Side-chain replacements in a minibinder against an acyltransferase

The target is an acyltransferase from Phascolarctobacterium faecium.

Target sequence: MMRFKRLWWTIRLCMIGDSMKRADYVRTRDIYGFVGKNVSIMPRIVPLYSKLIKLNDNVRIASNVTFLTHDGINYMLNNCSRTQKKFKERIGCIEIGKNTFIGSGSTILYDVKIGENVIVGANSFVNHDLPSNGIYAGVPARKIGDYTYYVNKRIQEEEKGLIATTEHNQSLTVDEIITAWKLFYDKRNSEK

Starting binder sequence: GKARMIATLSRLLHGFGEVIADSRAADPNPSKKVAENFAHMDRTIPRLQDLRARARAATEDEIPALRAELERRVAEVGKQLMGPDES

Computed backbone of the complex, before any changes:
């Protein structure tokens, strides 16, 4: 039923190069259950049952993130001889709180609430709620740090020139490359 | 330009594969409308493949014409898929 609308929306998202304009398209067409302001969506394939997904303000979804709003376990169970019950497809909601970053390649299962001020590391598997104000990573995702501490540390590191940064979109100057490698080796030498 | 158009076509072809495979497997005896949509997609895929091949061979000056053809084919898909609801 909705599969051809999902195909059309996926086609449209493939035609949009900017991830924030992609999120605007999703919002104005009511493709997800909710999409707040200042949202970035890198993935172009519209997930099945996308109305079960809510992205609050200032959420950033990196490349190759997968939202799993359902599973097909019922099809396997219904072909088993162990039960007389005919199982229906299981579905569930995903909600992501404001100011949250979902790292590239992560998978988020249904029936998951990710809170506010959360950073999820790359290639994480989220199969349970993630409380606000945390940094999570792994398979399955576990808390590895505090959000506020990370932000404060990041401010100091940038002010003191301790981490490599750039202001150039997808391009580095020679000086930025030299600085990045210098900081990389300085860190390793100071840990000796 | 050329690299952006090739990337767009590659993403489109991937998206067609993912979504169509799911839809076709779920409906072995489709209604007339659903069957017409599948037939339209079957005709569209090779045209996008051809367009990608032509984009790879094209000069940058030729890309706007190929982009216009892409936009027309996408519009045709939109009319087919998003016409009046019939079920």
């Amino acid at each position: 039923m909705m599969r051809f609308k999902r195909l059309w929306w996926t086609i449209r998202l493939c035609m949009i190069g900017d991830s924030m304009k992609r999120a605007d398209y999703v919002r104005t067409r009511d493709i997800y259950g909710f999409v707040g302001k200042n949202v970035s969506i890198m993935p172009r394939i519209v997930p099945l049952y996308s109305k079960l997904i809510k992205l609050n303000d200032n959420v950033r979804i990196a490349s190759n993130v997968t939202f799993l709003t359902h599973d097909g376990i019922n099809y396997m169970l219904n072909n088993c001889s162990r039960t007389q019950k005919k199982f229906k497809e299981r579905i569930g909601c995903i909600e992501i709180g404001k100011n949250t970053f979902i790292g590239s390649g992560s998978t988020i299962l249904y029936d998951v609430k990710i809170g506010e001020n959360v950073i999820v590391g790359a290639n994480s598997f989220v199969n349970h709620d993630l409380p606000s104000n945390g940094i999570y990573a792994g398979v399955p995702a576990r808390k590895i740090g505090d959000y506020t501490y990370y932000v404060n540390k990041r401010i100091q590191e940038e002010e003191k020139g301790l981490i490599a940064t750039t202001e150039h979109n997808q391009s580095l100057t020679v000086d930025e490359i030299i600085t990045a490698w210098k900081l990389f080796y300085d860190k390793r030498n100071s840990e000796k | 330009g050329k690299a952006r158009m090739i990337a767009t076509l590659s993403r489109l072809l991937h998206g067609f594969g993912e979504v169509i495979a799911d839809s076709r497997a779920a409906d072995p005896n489709p209604s007339k409308k659903v069957a017409e949509n599948f037939a339209h997609m079957d005709r569209t895929i090779p045209r996008l493949q051809d367009l990608r091949a032509r984009a790879r061979a094209a000069t940058e000056d030729e890309i706007p014409a190929l982009r216009a053809e892409l936009e027309r084919r996408v519009a045709e898909v939109g009319k087919q898929l998003m016409g009046p609801d019939e079920s």

All structures and binding effects here are model predictions, so experiments might show something different.

Round 1. The Arg11His replacement greatly enhances predicted affinity for the target over the starting design, our first reference. In binder helix 1, Arg11 lies against target Cys14 and Arg44, bringing positive charges close together. Histidine touches the same residues but is shorter and mostly uncharged, so the gain probably comes from relieving repulsion while keeping the packing. This variant becomes the reference.

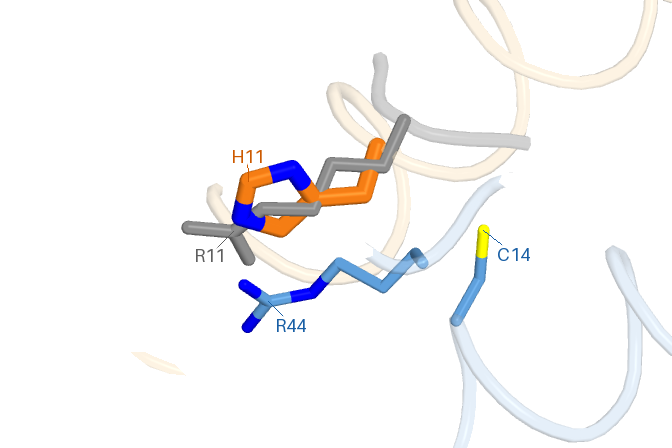
Arg11His beside target Cys14 and Arg44, with the old side chain in gray, the new one in orange and target residues in blue. Throughout, dashed lines are the polar contacts of just the one model drawn; the text goes by what most predictions agree on, which may be fewer bonds.

Round 2. Introducing His14Arg into the binder keeps its predicted affinity about the same. His14, in helix 1, only grazes target Ile45. The longer arginine rests against Ile45 and forms a hydrogen bond to target Asn64. These contacts bring no clear benefit, perhaps because holding a flexible, well-hydrated side chain in place costs as much as they return. The reference keeps His14.

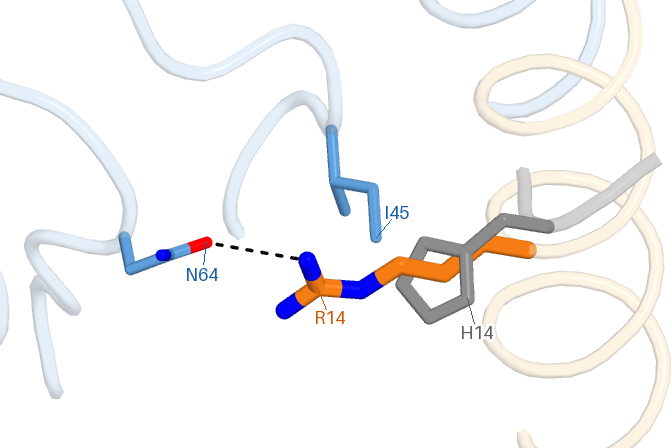
His14Arg with target Ile45 and Asn64.

Round 3. For Val19Leu + Val34Trp, computed binding to the target is lower. In helix 1, Leu19 touches target Arg6, Leu7 and Thr10, as valine does. In helix 2, Trp34 keeps valine's contact with target Phe4 and also reaches Arg3. Elsewhere, binder Arg67 gains a hydrogen bond to the backbone of target Met15, while binder Asp22 loses its salt bridge to target Arg6. The added bulk may shift how the helices sit, though neither replacement can be blamed alone. Both are dropped.

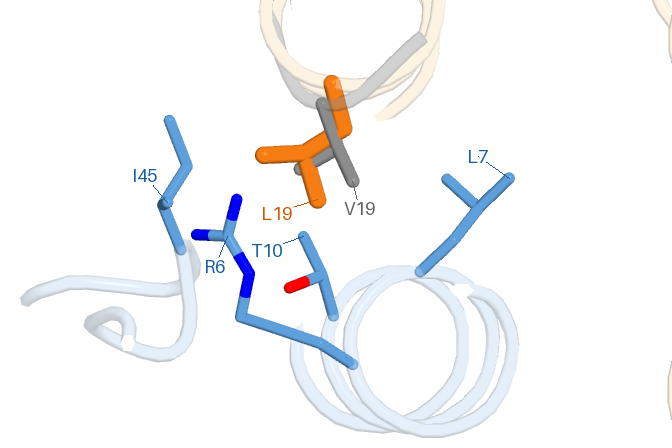
Val19Leu with target Arg6, Leu7, Thr10 and Ile45.

Round 4. It seems that Val34Asn + Glu86Ala, when placed in the reference, is favorable to predicted binding. Asn34 lies against target Phe4, as valine does. In the binder's tail loop, Glu86 hardly reaches target Trp8, whereas alanine settles against it. Binder Leu81 also gains contact with Trp8, and the backbone of binder Ser87 forms a hydrogen bond to target Arg29. Removing a charge may let the tail approach the aromatic ring, but the two replacements are not tested separately. Both are carried forward.

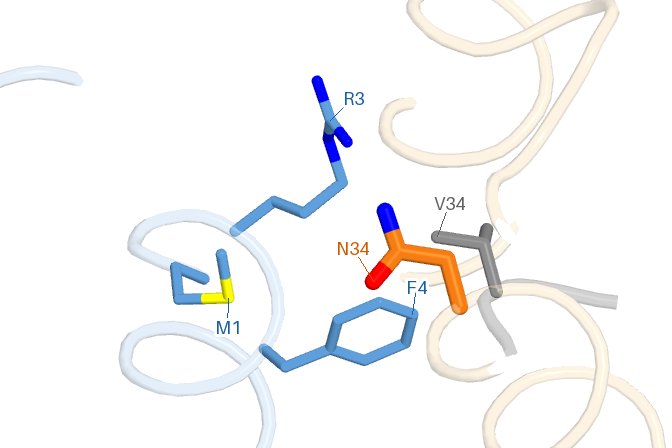
Val34Asn with target Met1, Arg3 and Phe4.

Round 5. The short version for Phe16Ile + Ser23Asn: better binding is predicted. Both positions lie in helix 1. Phe16 contacts target Ile11, while the branched Ile16 meets both Leu7 and Ile11. Asn23 keeps serine's contact with target Arg3 and adds a hydrogen bond to its backbone, and binder Val77 gains contact with target Trp8. A closer fit among aliphatic side chains, the longer reach of the amide, or both could account for the gain. The pair joins the reference.

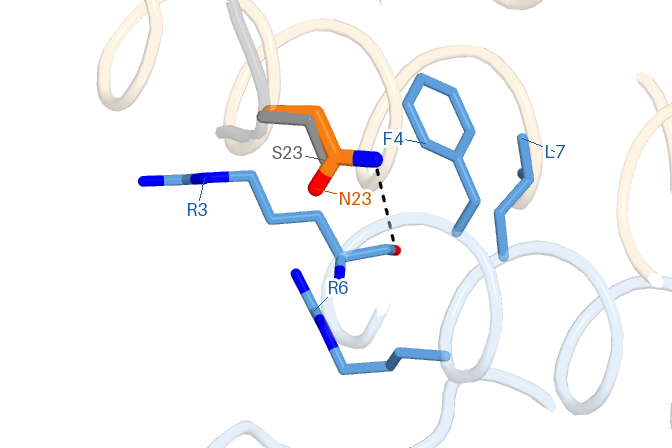
Ser23Asn with target Arg3, Phe4, Arg6 and Leu7.

Round 6. When Leu70Phe + Met82Asp is introduced into the reference, modelled binding is weakened. In helix 3, Phe70 retains leucine's contact with target Met15. Further along that helix, Met82 lies against target Lys5 and Trp8, but aspartate finds no lasting partner. Binder Leu12 and Val74 also lose contact with target Met15 and Ile11, respectively. The tail rearranges its polar contacts, gaining among others a salt bridge from binder Asp85 to target Arg29. Lost hydrophobic packing plausibly outweighs these gains, although the pairing leaves each replacement's share unknown. Neither is kept.

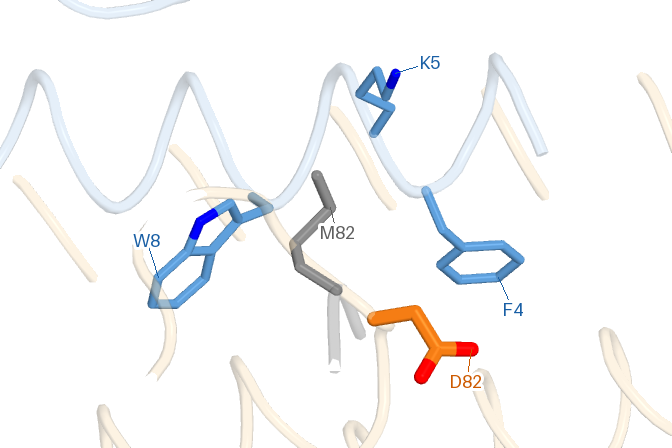
Met82Asp with target Phe4, Lys5 and Trp8.

Round 7. The Glu18Val replacement is neutral with respect to predicted affinity. At this helix 1 position, both side chains rest on target Ile45. Valine looks like the more natural partner for isoleucine, but the methylene groups of glutamate may already supply enough nonpolar surface. Glu18 stays.

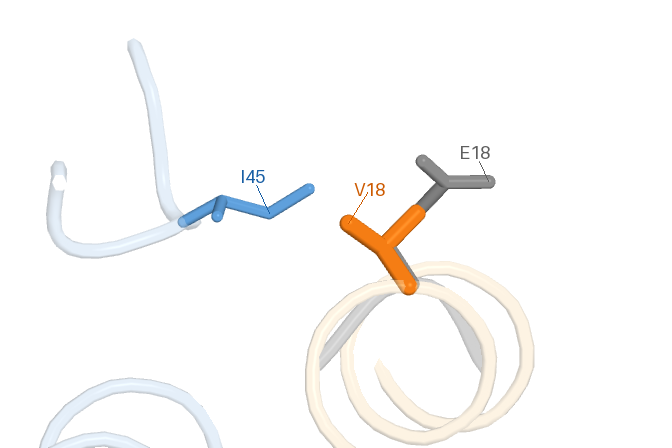
Glu18Val with target Ile45.

Round 8. Introducing Ala26Asp into the binder leaves its computed affinity about where it is. Ala26, at the end of helix 1, forms a hydrogen bond to target Arg3 through its backbone. Aspartate makes a salt bridge with that arginine instead. One polar interaction takes the place of another, and the cost of drawing charged groups out of water may cancel any advantage. The reference keeps Ala26.

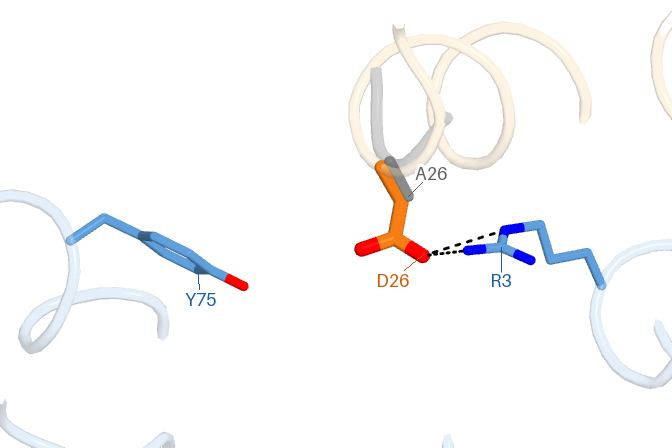
Ala26Asp with target Arg3 and Tyr75.

Round 9. For Ile16Val + Val19Glu, predicted binding is lower. The shorter Val16 still touches target Ile11 but no longer reaches Leu7. Glu19 keeps valine's contacts with target Arg6, Leu7 and Thr10, adding a salt bridge to Arg6 and hydrogen bonds to Thr10 and the Leu7 backbone. Meanwhile, binder Asn23 loses its bond to the backbone of target Arg3, and binder Leu81 parts from target Trp8. Thinner packing at position 16 or partial burial of a charge at 19 could outweigh the new polar contacts. Both replacements are set aside.

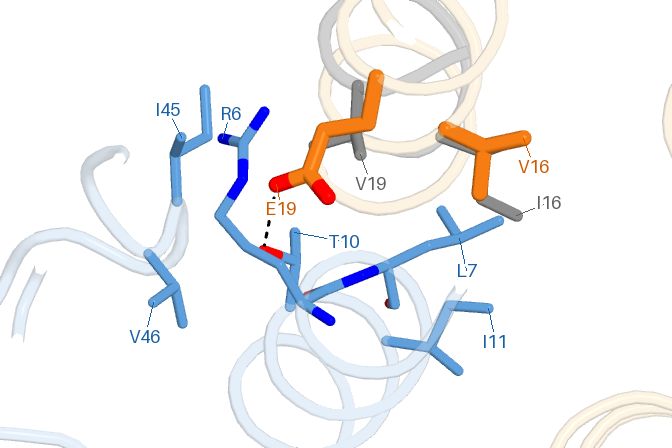
Ile16Val + Val19Glu with target Arg6, Leu7, Thr10, Ile11, Ile45 and Val46.

Round 10. It seems that Asn23Asp + Asn34Asp, when placed in the reference, is inconsequential for modelled binding. Asp23 gives up asparagine's packing and hydrogen bond with target Arg3 and forms a salt bridge with target Arg6. Asp34 stays against target Phe4 and adds a salt bridge to Arg3. Acidic groups complement this basic stretch of the target, but the exchange appears roughly even. Both asparagines remain.

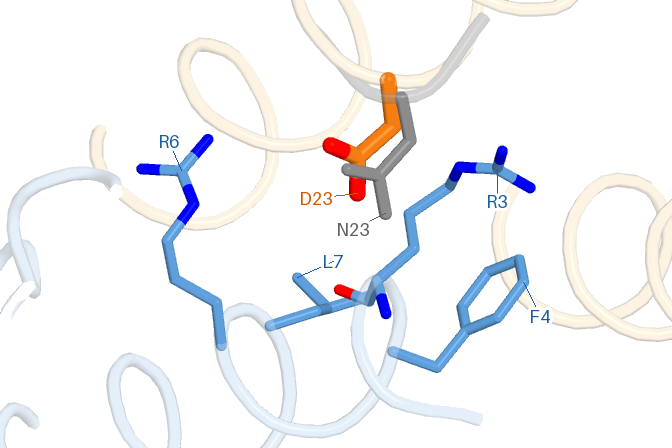
Asn23Asp with target Arg3, Phe4, Arg6 and Leu7.

Round 11. The short version for Asn37Val: likely no change in predicted binding. Either side chain at this helix 2 position touches target Phe4. Binder Asn23 gains contact with Phe4 but loses its bond to the backbone of target Arg3, and binder Ile16 and Ile20 lose contact with target Leu7. The contacts do not readily explain why these losses cost so little, and they caution against crediting round 5 to any single interaction. Asn37 is retained.

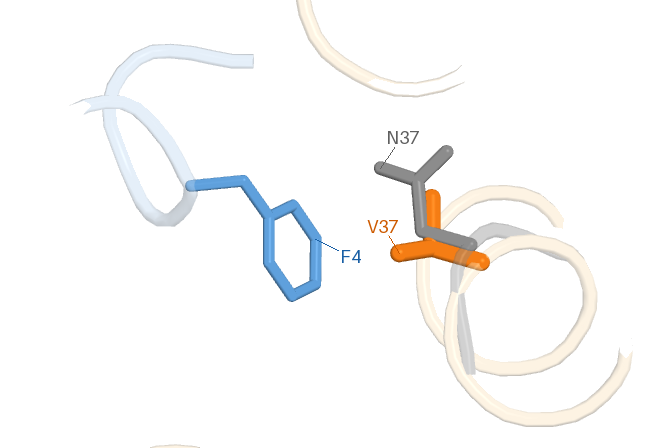
Asn37Val with target Phe4.

Round 12. When Ala26Met is introduced into the reference, computed binding is left essentially unchanged. Methionine preserves the hydrogen bond from the binder backbone to target Arg3 and extends to target Tyr75. That extra contact may be too exposed to matter, and the replacement is not adopted.

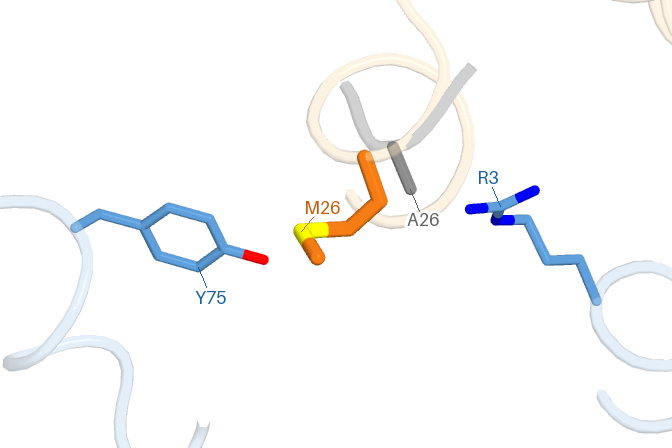
Ala26Met with target Arg3 and Tyr75.

Round 13. The Ala86Phe replacement is predicted to be neutral for affinity. Phenylalanine in the tail rests on target Trp8, as alanine does, while binder Val74 loses contact with target Ile11. A larger nonpolar surface thus offers no net gain. If this position contributes in round 4, removal of the glutamate is the likelier reason. Ala86 stays.

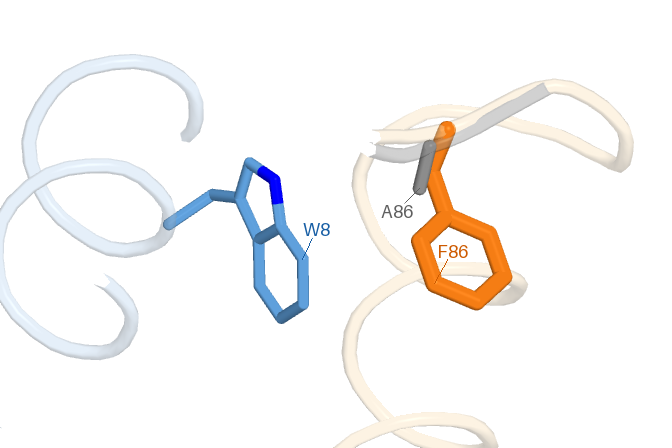
Ala86Phe with target Trp8.

Round 14. Introducing Phe38His into the binder maintains its expected affinity. In helix 2, both residues lie against target Phe4. Histidine is smaller and more polar, but its flat ring seems to serve this contact about as well. The reference keeps Phe38.

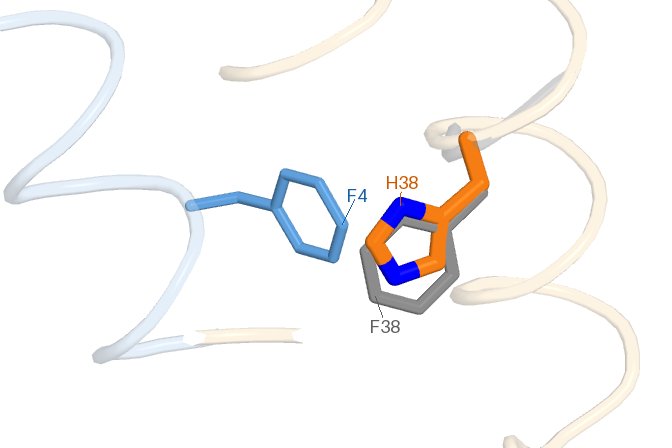
Phe38His with target Phe4.

Round 15. For Thr8Met + Ala26Gln, predicted binding is steady. Thr8, in helix 1, only brushes target Cys14 and Met15, whereas methionine makes fuller contact with Met15. Gln26 keeps the backbone hydrogen bond to target Arg3, which needs no particular side chain. The backbone of binder Ser87 gains a hydrogen bond to target Arg12, and binder Val74 loses contact with target Ile11. These changes may be minor or may cancel, and neither replacement is carried forward.

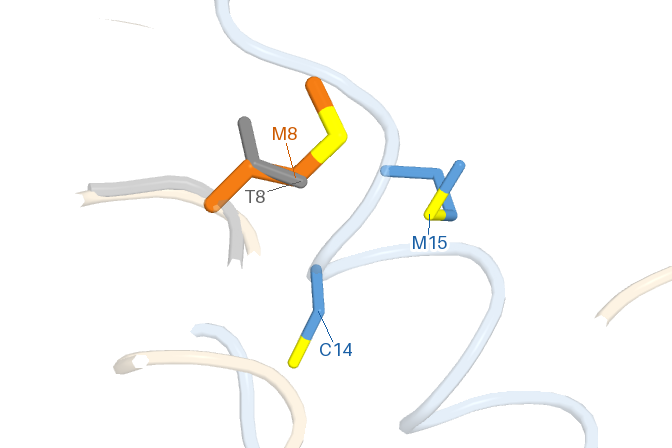
Thr8Met with target Cys14 and Met15.

Round 16. It seems that Ile16Val + Asn23Phe, when placed in the reference, is unfavorable to computed binding. Val16 this time keeps contact with both target Leu7 and Ile11. Phe23 cannot make asparagine's side-chain hydrogen bond and scarcely meets target Arg3. Binder Ile20, Asn34 and Val77 also lose contact with target Leu7, Phe4 and Trp8, respectively. The bulky ring may fit poorly and loosen the interface, but Ile16Val also appears in the weaker variant of round 9 and may contribute. The pair is dropped.

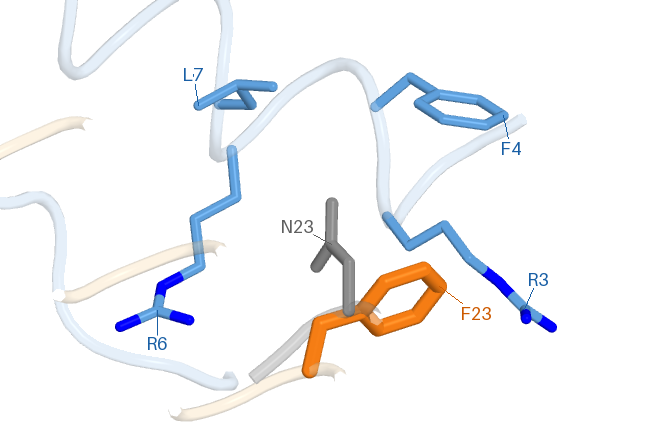
Asn23Phe with target Arg3, Phe4, Arg6 and Leu7.

The best design overall is the reference set in round 5. It carries Arg11His + Phe16Ile + Ser23Asn + Val34Asn + Glu86Ala and is predicted to bind far better than the starting design, with a confidently modelled interface.

Final binder sequence: GKARMIATLSHLLHGIGEVIADNRAADPNPSKKNAENFAHMDRTIPRLQDLRARARAATEDEIPALRAELERRVAEVGKQLMGPDAS

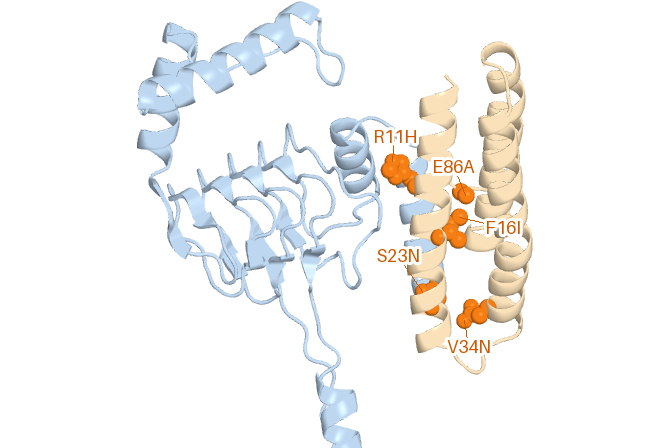
The whole final complex, with the target in pale blue, the binder in pale orange and side chains that differ from the start as orange spheres.

Against this target, the predictions favor a binder that covers the hydrophobic helical face formed by target Phe4, Leu7, Trp8, Ile11, Cys14 and Met15. Nonpolar binder side chains supply most of that cover: Leu12, Ile16, Val19 and Ile20 in helix 1, Phe38 and Met41 in helix 2, and Leu70, Val74, Val77, Leu81 and Met82 in helix 3. Several are never varied, so their importance is inferred from contacts alone.

The clearest single preference is for histidine over arginine at binder position 11, beside target Arg44. Paired replacements favor isoleucine at binder position 16 with asparagine at 23, and asparagine at 34 with alanine at 86. Aspartates at 23 and 34 together do about as well, suggesting that compact polar groups suit both sites, and position 86 accepts a small or large nonpolar residue. Binder positions 8, 14, 18, 26, 37 and 38 tolerate the alternatives tried without clear gain.

The predictions argue against a positive charge next to target Arg44. With less certainty, since the evidence comes from pairs, they also disfavor a larger or charged residue at binder position 19, a bulky aromatic at 23 or 34, valine at 16, and aspartate at 82 combined with phenylalanine at 70. Overall, they favor preserving the hydrophobic fit and removing repulsion over adding salt bridges.